Biochemist: The target is a cysteine methyltransferase from unclassified Candidatus Saccharibacteria: MPNADFRVRVEKIISQLPADKVTTYGDVAALAGSAYASRVVGGIAHYGNPELPWHRLVNRRGGLAVGFPGGPDVQRQLLLQDGIQCIDNKVVNFEDLRWHPNFL

The starting nanobody, numbered sequentially along the chain, is: QVQLQESGGGLVQAGGSLRLSCAASGSIANFLYMGWYRQAPGKLRELVAAINIGGGTYYADSVKGRFTISRDNAKNTVYLQMNSLKAEDTAVYYCNAKKIVSAILVRYWGQGTQVTVSS

A model of the two together, with the target as the first chain:
């Protein structure tokens, strides 16, 4: 069960996500210290601080969230505003856009 | 184009309650997010509470358990119920909303309503 420290770490990681990059639930979970907790990251994102770029959080294959608030088309439009294109609810060039922070 | 009007602020004793309202001049059904920020004198503006288009809520740690955000799409209004008020809750409270208009994220702000909590 994640504690308050895990949520804080997840939010800190998301706050550092570059504007032209995406990340995954699993990558964030691993960076926050609990690689097995990717589903918990999804829950944190759903109820998270809306000033953070949760729309750039995608699954391990670059797929958009079916449960994104307002639906995956809303997530797609927010990504497009960042210059990130999606086709069939997947980020185009996902592996090139996937964030790899230096401190791992 | 959309205007937000706050009401319900005022002076209240510590431990008391207030309910803020934010009435929109148009439909709020398509707003991705509506919320409340506050700013005390000499402090940075901070997000207090938010509700997303799917009904998910967010609260700042300083207000969790005391404040409740809700919305009524039929009345185009969002509410902030503030219970167990403390002196540190004294601030101007601003309603904020965001929606996508022609592929651009647009933010709307109210003019603010003063909340003053006396000891």
């Amino acid at each position: 069960m994640p504690n308050a420290d895990f949520r804080v770490r997840v939010e800190k990681i998301i706050s550092q996500l570059p504007a032209d990059k995406v990340t995954t639930y699993g990558d964030v979970a691993a960076l926050a210290g609990s690689a097995y907790a990717s589903r918990v990251v999804g829950g944190i994102a759903h109820y998270g601080n809306p000033e953070l770029p949760w729309h750039r959080l995608v699954n391990r294959r670059g797929g958009l969230a079916v449960g994104f608030p307002g639906g995956p088309d809303v997530q797609r439009q927010l990504l497009l505003q960042d210059g990130i294109q999606c086709i069939d609810n997947k980020v185009v060039n996902f592996e090139d856009l996937r964030w790899h922070p230096n401190f791992l | 184009q959309v205007q937000l009007q706050e009401s319900g602020g005022g002076l209240v004793q510590a431990g008391g309650s207030l309910r803020l309202s934010c009435a929109a001049s148009g439909s709020i059904a398509n707003f991705l997010y509506m919320g409340w920020y506050r700013q005390a004198p000499g402090k940075l503006r901070e997000l207090v509470a938010a509700i997303n288009i799917g009904g998910g809520t967010y609260y700042a740690d300083s207000v969790k358990g005391r404040f409740t955000i809700s919305r009524d799409n039929a009345k185009n209004t969002v509410y902030l119920q503030m219970n167990s008020l403390k002196a540190e809750d004294t601030a101007v409270y601003y309603c904020n909303a965001k929606k996508i208009v022609s592929a651009i994220l647009v933010r709307y702000w109210g003019q603010g309503t003063q909340v003053t909590v006396s000891s």

Structural biologist: Every structure and every change in binding here is predicted, not measured.

Biochemist: Briefly, what is predicted for the nanobody swaps F31->A + I100->L + V101->E + V106->I?

Structural biologist: About the same binding, so we keep the starting design. Positions 31, 101 and 106 make no steady contact before or after. In CDR3, leucine at 100 rests against the target's helical Q77 and L78, just as isoleucine does.

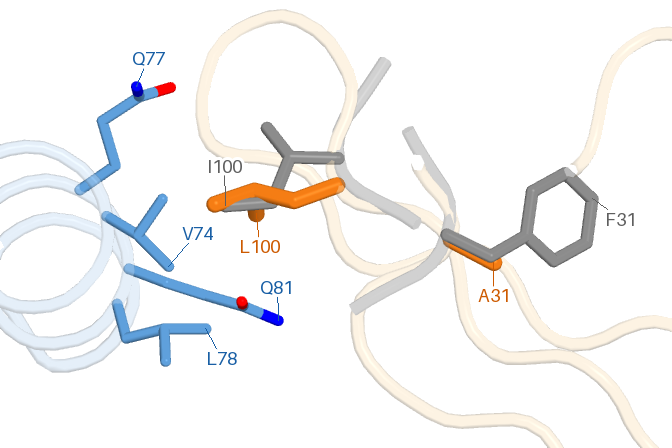
I100->L and F31->A near target V74, Q77, L78 and Q81, with old side chains gray, new ones orange and target residues blue. Only one of the repeated predictions is pictured each time, with dashes for its possible hydrogen bonds; the text counts only contacts that most of the models share.

Biochemist: With I53->V + T57->V + I100->T + A103->S, would you expect a stronger or weaker binder?

Structural biologist: Weaker. The smaller, polar T100 loses target L78 and only grazes Q77, a plausible cause. The other swaps change contacts little, though binder N52 gains a hydrogen bond to the backbone of target H46.

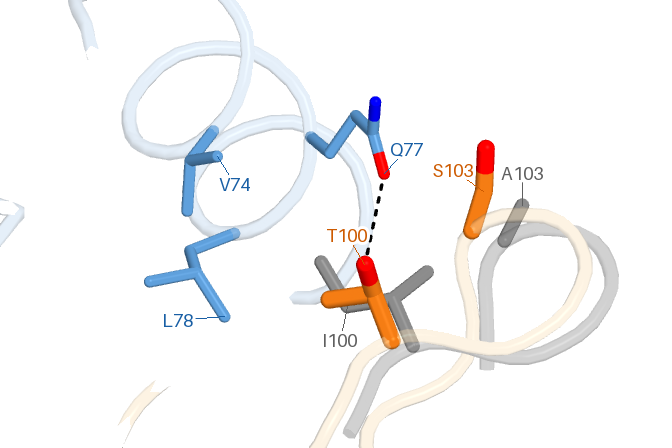
I100->T and A103->S beside target V74, Q77 and L78.

Biochemist: Does L32->I + G54->N + A103->N help or hurt predicted binding?

Structural biologist: It helps, making this the best design so far. In CDR2, glycine at 54 hardly reaches the target's loop, whereas asparagine packs against P69 and hydrogen-bonds to G70's backbone. Binder I32 keeps the contact with target V74, and N103 touches only lightly. Position 54 may explain the gain, but it isn't isolated.

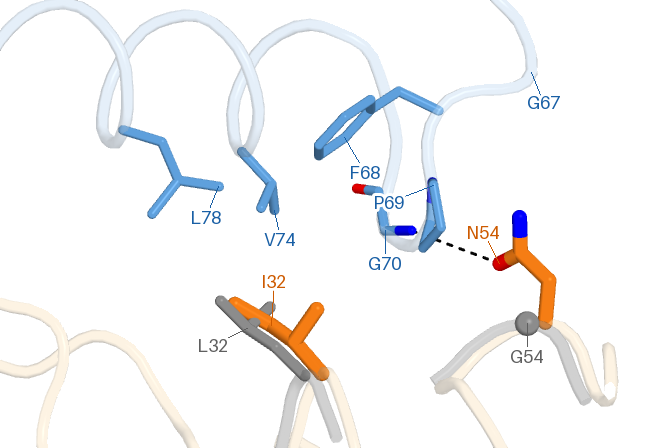
L32->I and G54->N near target P69, G70 and V74.

Biochemist: Is it correct that adding G56->I is predicted to outperform that design?

Structural biologist: Yes, and we carry it forward. Glycine in this CDR2 position just brushes target Y47, while isoleucine lies against both H46 and Y47. Covering those rings apparently outweighs two losses: binder N54's hydrogen bond, and a salt bridge between binder D61 and target R7.

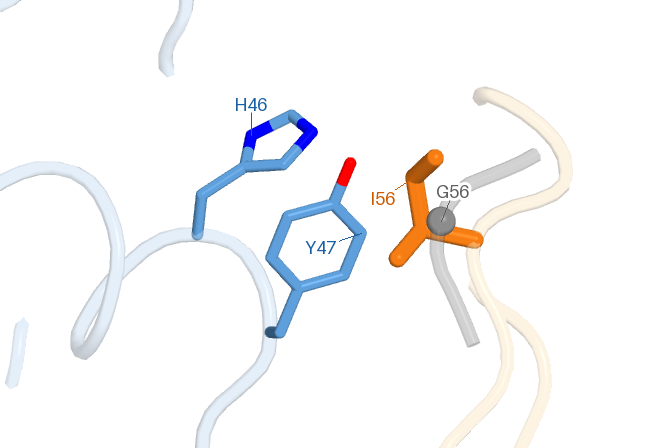
G56->I beside target H46 and Y47.

Biochemist: What is the forecast for A50->I + I53->Y + N54->I + Y58->H?

Structural biologist: Much weaker binding, with no reliable placement on the target. All four alter CDR2, where I53 meets target P69 and Y58 covers target G48, N49 and P50. Extra bulk might crowd these loops, but I can't single out a swap.

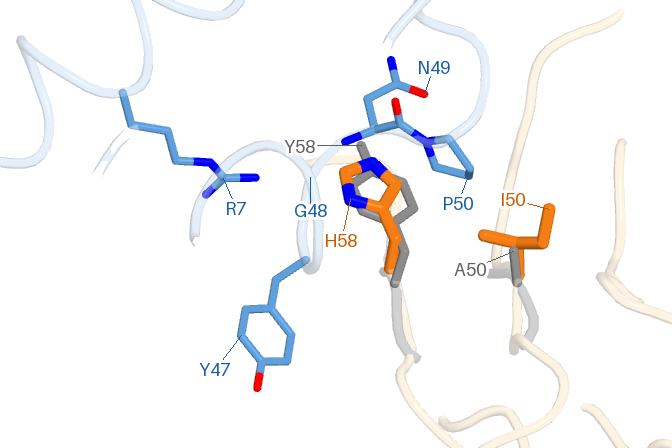
Y58->H and A50->I near target G48, N49 and P50.

Biochemist: Would F31->I + N54->D + I56->G + N103->A be modelled as stronger or weaker?

Structural biologist: Far weaker. Restoring glycine at 56 gives up the packing against target H46 and Y47, which probably contributes, and D54 puts a charge by the target's loop while hardly touching it. Binder A103's new contacts with target Q77 and the restored D61 salt bridge don't compensate.

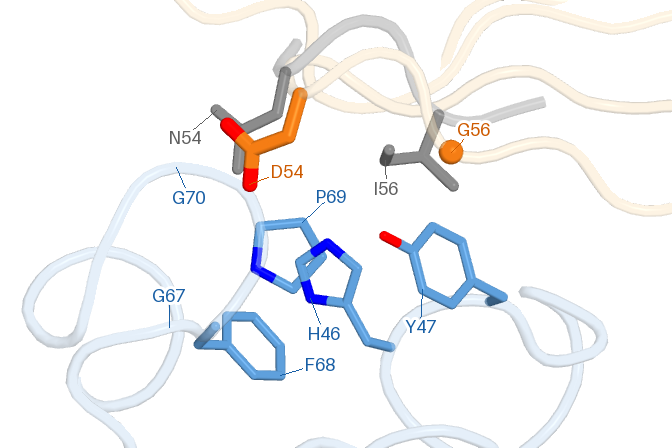
N54->D and I56->G near target H46, Y47 and P69.

Biochemist: Should N54->L + I100->L + L105->K + R107->Q help or hurt?

Structural biologist: The prediction is that it hurts badly. In CDR3, position 107 loses its salt bridge to target E51, and K105 keeps leucine's contacts but brings a charge against hydrophobic target L78. L100 retains its contacts and L54 packs against target P69. The lysine is a suspect, though the contacts don't settle it.

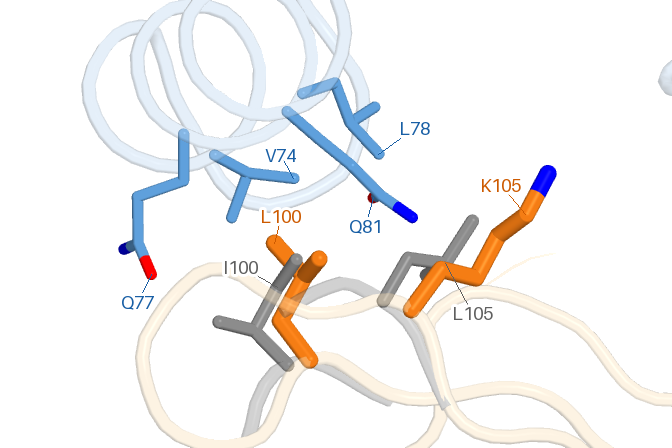
I100->L and L105->K beside target V74, Q77, L78 and Q81.

Biochemist: Is I32->H expected to beat the best design so far?

Structural biologist: No, it underperforms. Isoleucine in this CDR1 position sits against target V74, while histidine only skims V74 and P69. A polar ring seems a poor partner for that nonpolar patch, even with the binder's D61 salt bridge back.

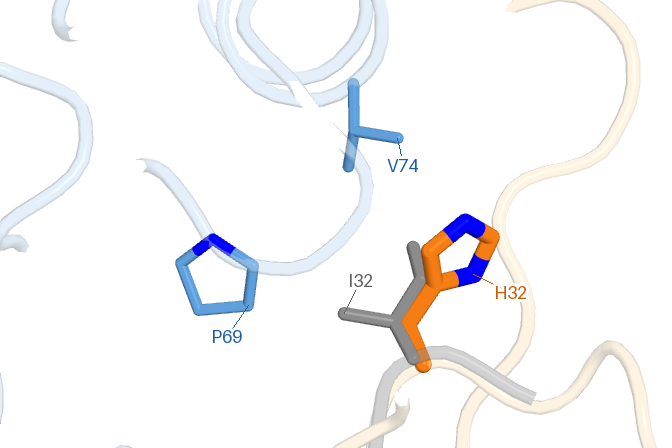
I32->H near target P69 and V74.

Biochemist: In short, what does Y33->R + N54->M + I104->L + L105->Q do to computed binding?

Structural biologist: It impairs it greatly, despite added contacts. Binder R33 stays against target P50 and hydrogen-bonds to its backbone, M54 packs against target H46 and P69, and Q105 adds a hydrogen bond to target Q81. Perhaps polar groups suit P50 and L78 poorly, but the contacts don't explain the drop.

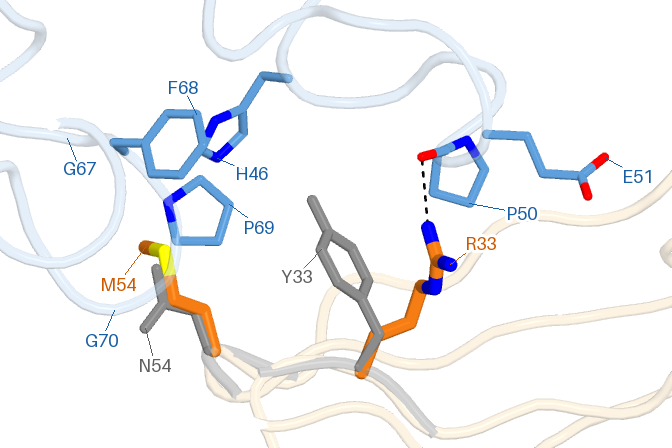
N54->M and Y33->R near target H46, P50 and P69.

Biochemist: If we make I32->L + Y58->R + I104->L + L105->V, is the predicted binder stronger or weaker?

Structural biologist: Much weaker, and its position on the target becomes uncertain. Arginine replaces the ring covering target G48 to P50, and valine shortens the side chain meeting target L78. Either could matter.

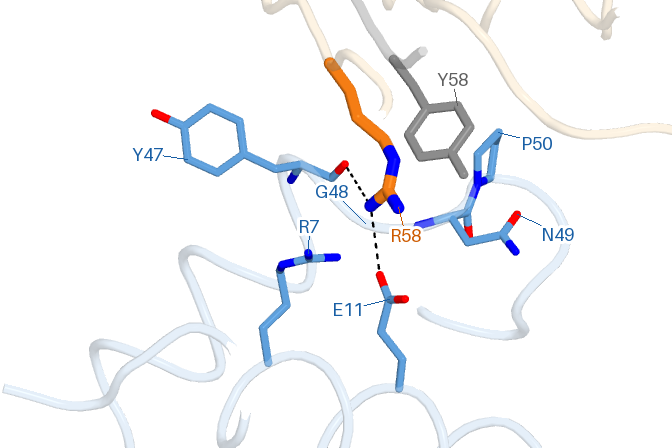
Y58->R near target R7, G48, N49 and P50.

Biochemist: Does N52->L + N54->Y + Y58->H + N103->Y help or hurt in the model?

Structural biologist: It hurts severely, leaving no trustworthy bound structure. Binder N52 and N54 both lie by target P69, so larger replacements might not fit, but that is a guess among four swaps.

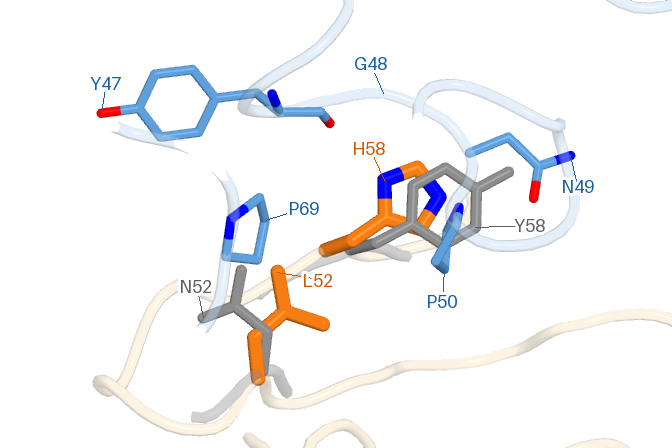
Y58->H and N52->L near target G48, N49, P50 and P69.

Biochemist: Would it be fair to expect I53->N + I104->L + L105->I to outperform the best design so far?

Structural biologist: No, it is predicted to fall far short. The polar N53 only grazes target P69, where isoleucine packs. I105 still meets target L78 but loses the backbone hydrogen bond to Q81, and binder I100 loses L78. Both loops seem to sit less snugly.

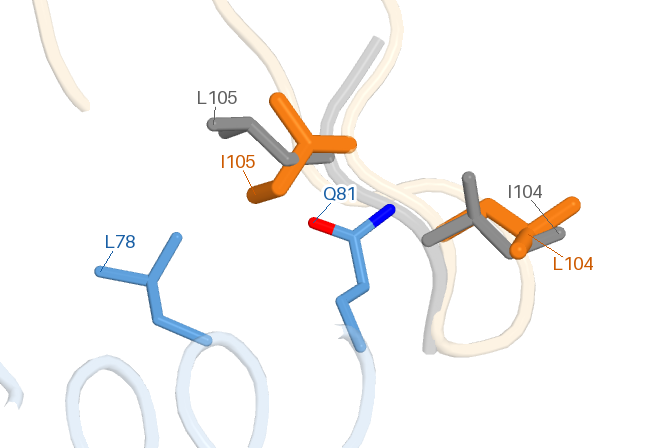
L105->I and I104->L beside target L78 and Q81.

Biochemist: Briefly, the prediction for N52->L + I100->N + R107->N?

Structural biologist: A large loss, with no dependable binding geometry. The swaps replace side chains contacting target P69, the V74, Q77 and L78 patch, and E51. As with threonine, a polar residue at 100 may suit that patch poorly.

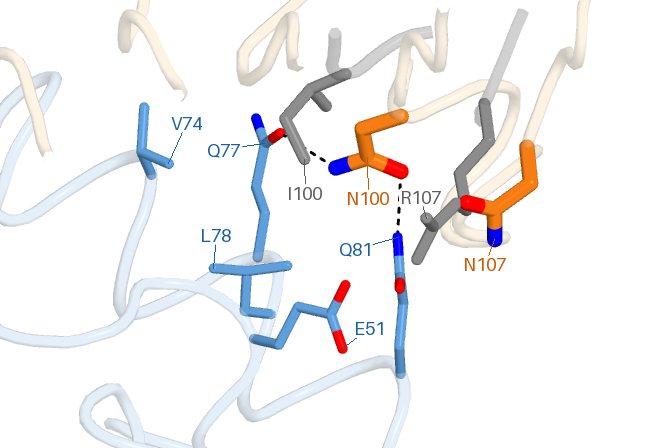
I100->N and R107->N near target E51, V74, Q77 and L78.

Biochemist: Would you expect I32->F + N52->K + R107->W to bind more strongly or more weakly?

Structural biologist: More weakly. Binder F32 still meets target V74, and K52 adds a hydrogen bond to target H46's backbone, but W107 cannot keep the E51 salt bridge. Binder I100 also loses target L78, and L105 its hydrogen bond, so the added bulk may shift CDR3.

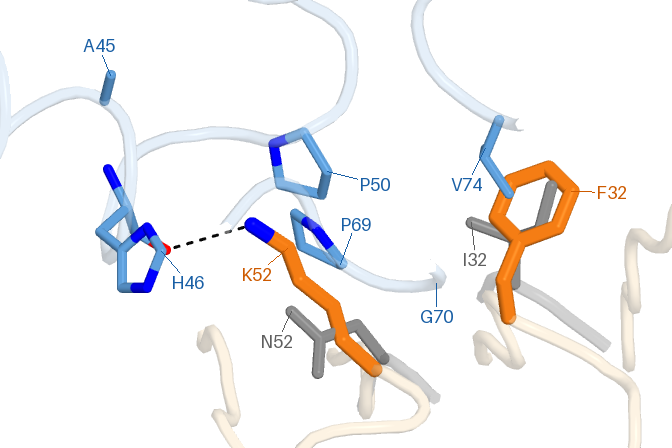
N52->K and I32->F near target H46, P69 and V74.

Biochemist: Is Y33->W + A50->R + Y58->G predicted to help or hurt?

Structural biologist: It hurts greatly, and no convincing complex emerges. All three positions surround target P50. Removing one ring, enlarging another and inserting a long, charged side chain probably spoils the fit around that proline.

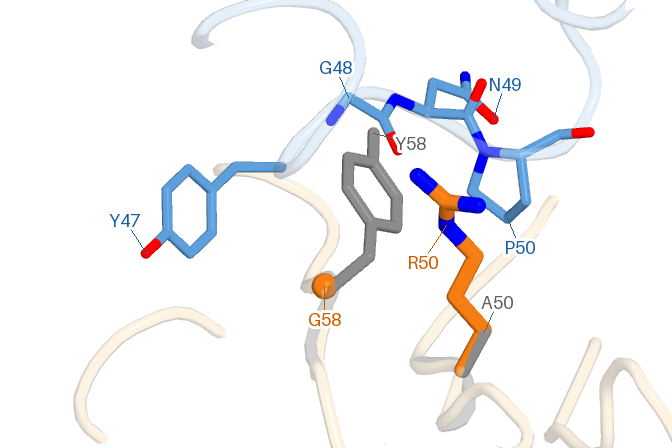
Y58->G and A50->R, overlaid on the earlier design's pose, near target G48, N49 and P50.

Biochemist: Does Y58->H alone outperform the best design so far in the predictions?

Structural biologist: No, it is on par and isn't kept. Histidine preserves tyrosine's packing against target G48, N49 and P50 and adds hydrogen bonds to the backbones of Y47 and N49. Those may merely repay the cost of burying a polar ring. So this swap alone doesn't explain the earlier losses in mutants containing it.

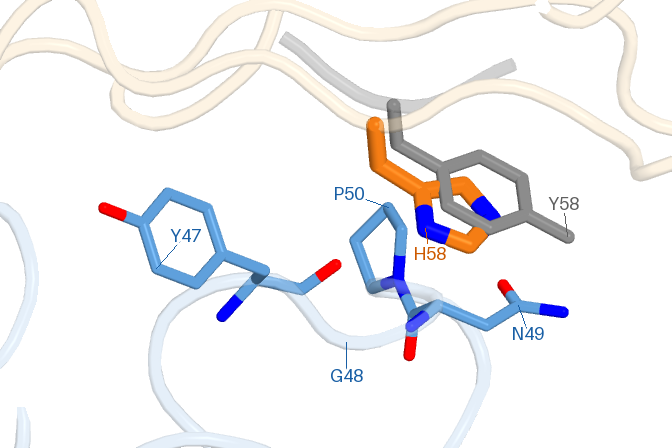
Y58->H beside target Y47, G48, N49 and P50.

Biochemist: And what does F31->I + Y58->H + I100->L + R107->D do to predicted binding?

Structural biologist: It improves it, and we keep this mutant. H58 makes the same hydrogen bonds, and binder I32 and Y33 now pack against target P69. Yet I31 makes no steady contact, L100 packs only against target V74, L105 loses its hydrogen bond, and D107 trades the salt bridge for a like charge near target E51. Closer CDR1 packing may help, but no single swap earns the credit.

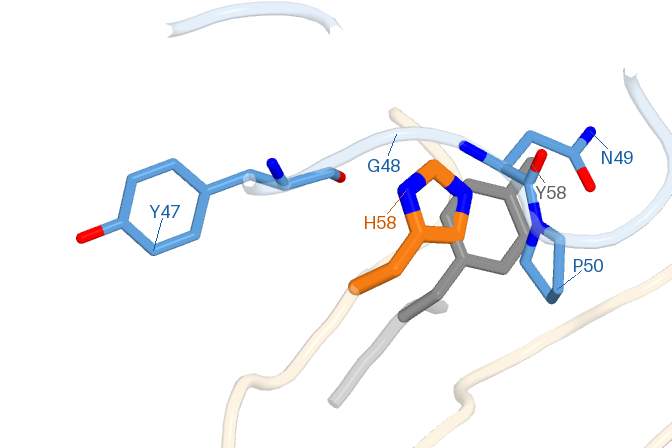
Y58->H in this four-swap mutant, beside target Y47, G48, N49 and P50.

Biochemist: Which design comes out best overall?

Structural biologist: That last one, carrying F31->I + L32->I + G54->N + G56->I + Y58->H + I100->L + A103->N + R107->D. It is predicted to bind far better than the start, with a confidently modelled interface: QVQLQESGGGLVQAGGSLRLSCAASGSIANIIYMGWYRQAPGKLRELVAAININGITHYADSVKGRFTISRDNAKNTVYLQMNSLKAEDTAVYYCNAKKLVSNILVDYWGQGTQVTVSS

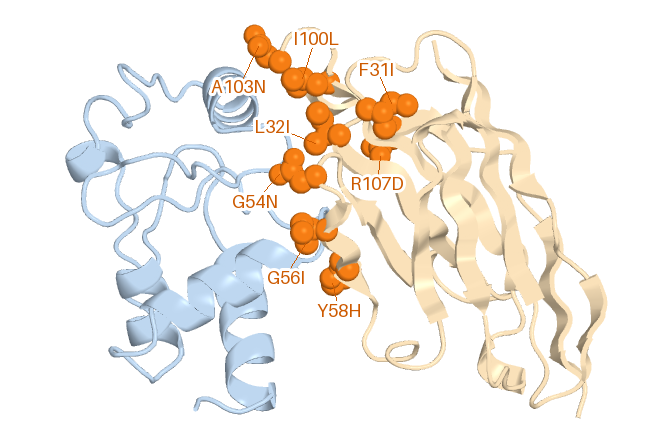
The final complex, with the target pale blue, the binder pale orange and side chains that differ from the start as orange spheres.

Biochemist: So what does this target want from a binder?

Structural biologist: The predictions favor close packing around its two loop prolines. Binder Y33, L47, A50 and a ring at 58, tyrosine or histidine, surround target P50, while I32, Y33, N52 and I53 meet target P69. Binder N54 can hydrogen-bond to the neighboring backbone.

On the helices they favor aliphatic side chains: isoleucine at 56 against target H46 and Y47, the clearest single gain; isoleucine at 32 and leucine or isoleucine at 100 against target V74; and leucine at 105 against target L78. Binder Y37 and K98 pair with target E51, and D61 with target R7, but the salt bridge from 107 appears dispensable.

They disfavor histidine at 32. Less certainly, since these came in combinations, they argue against polar residues at 53, 100 or 105, bulk at 50, replacing N52 or N54, and losing the ring at 58. Extra hydrogen bonds alone don't ensure better predicted binding.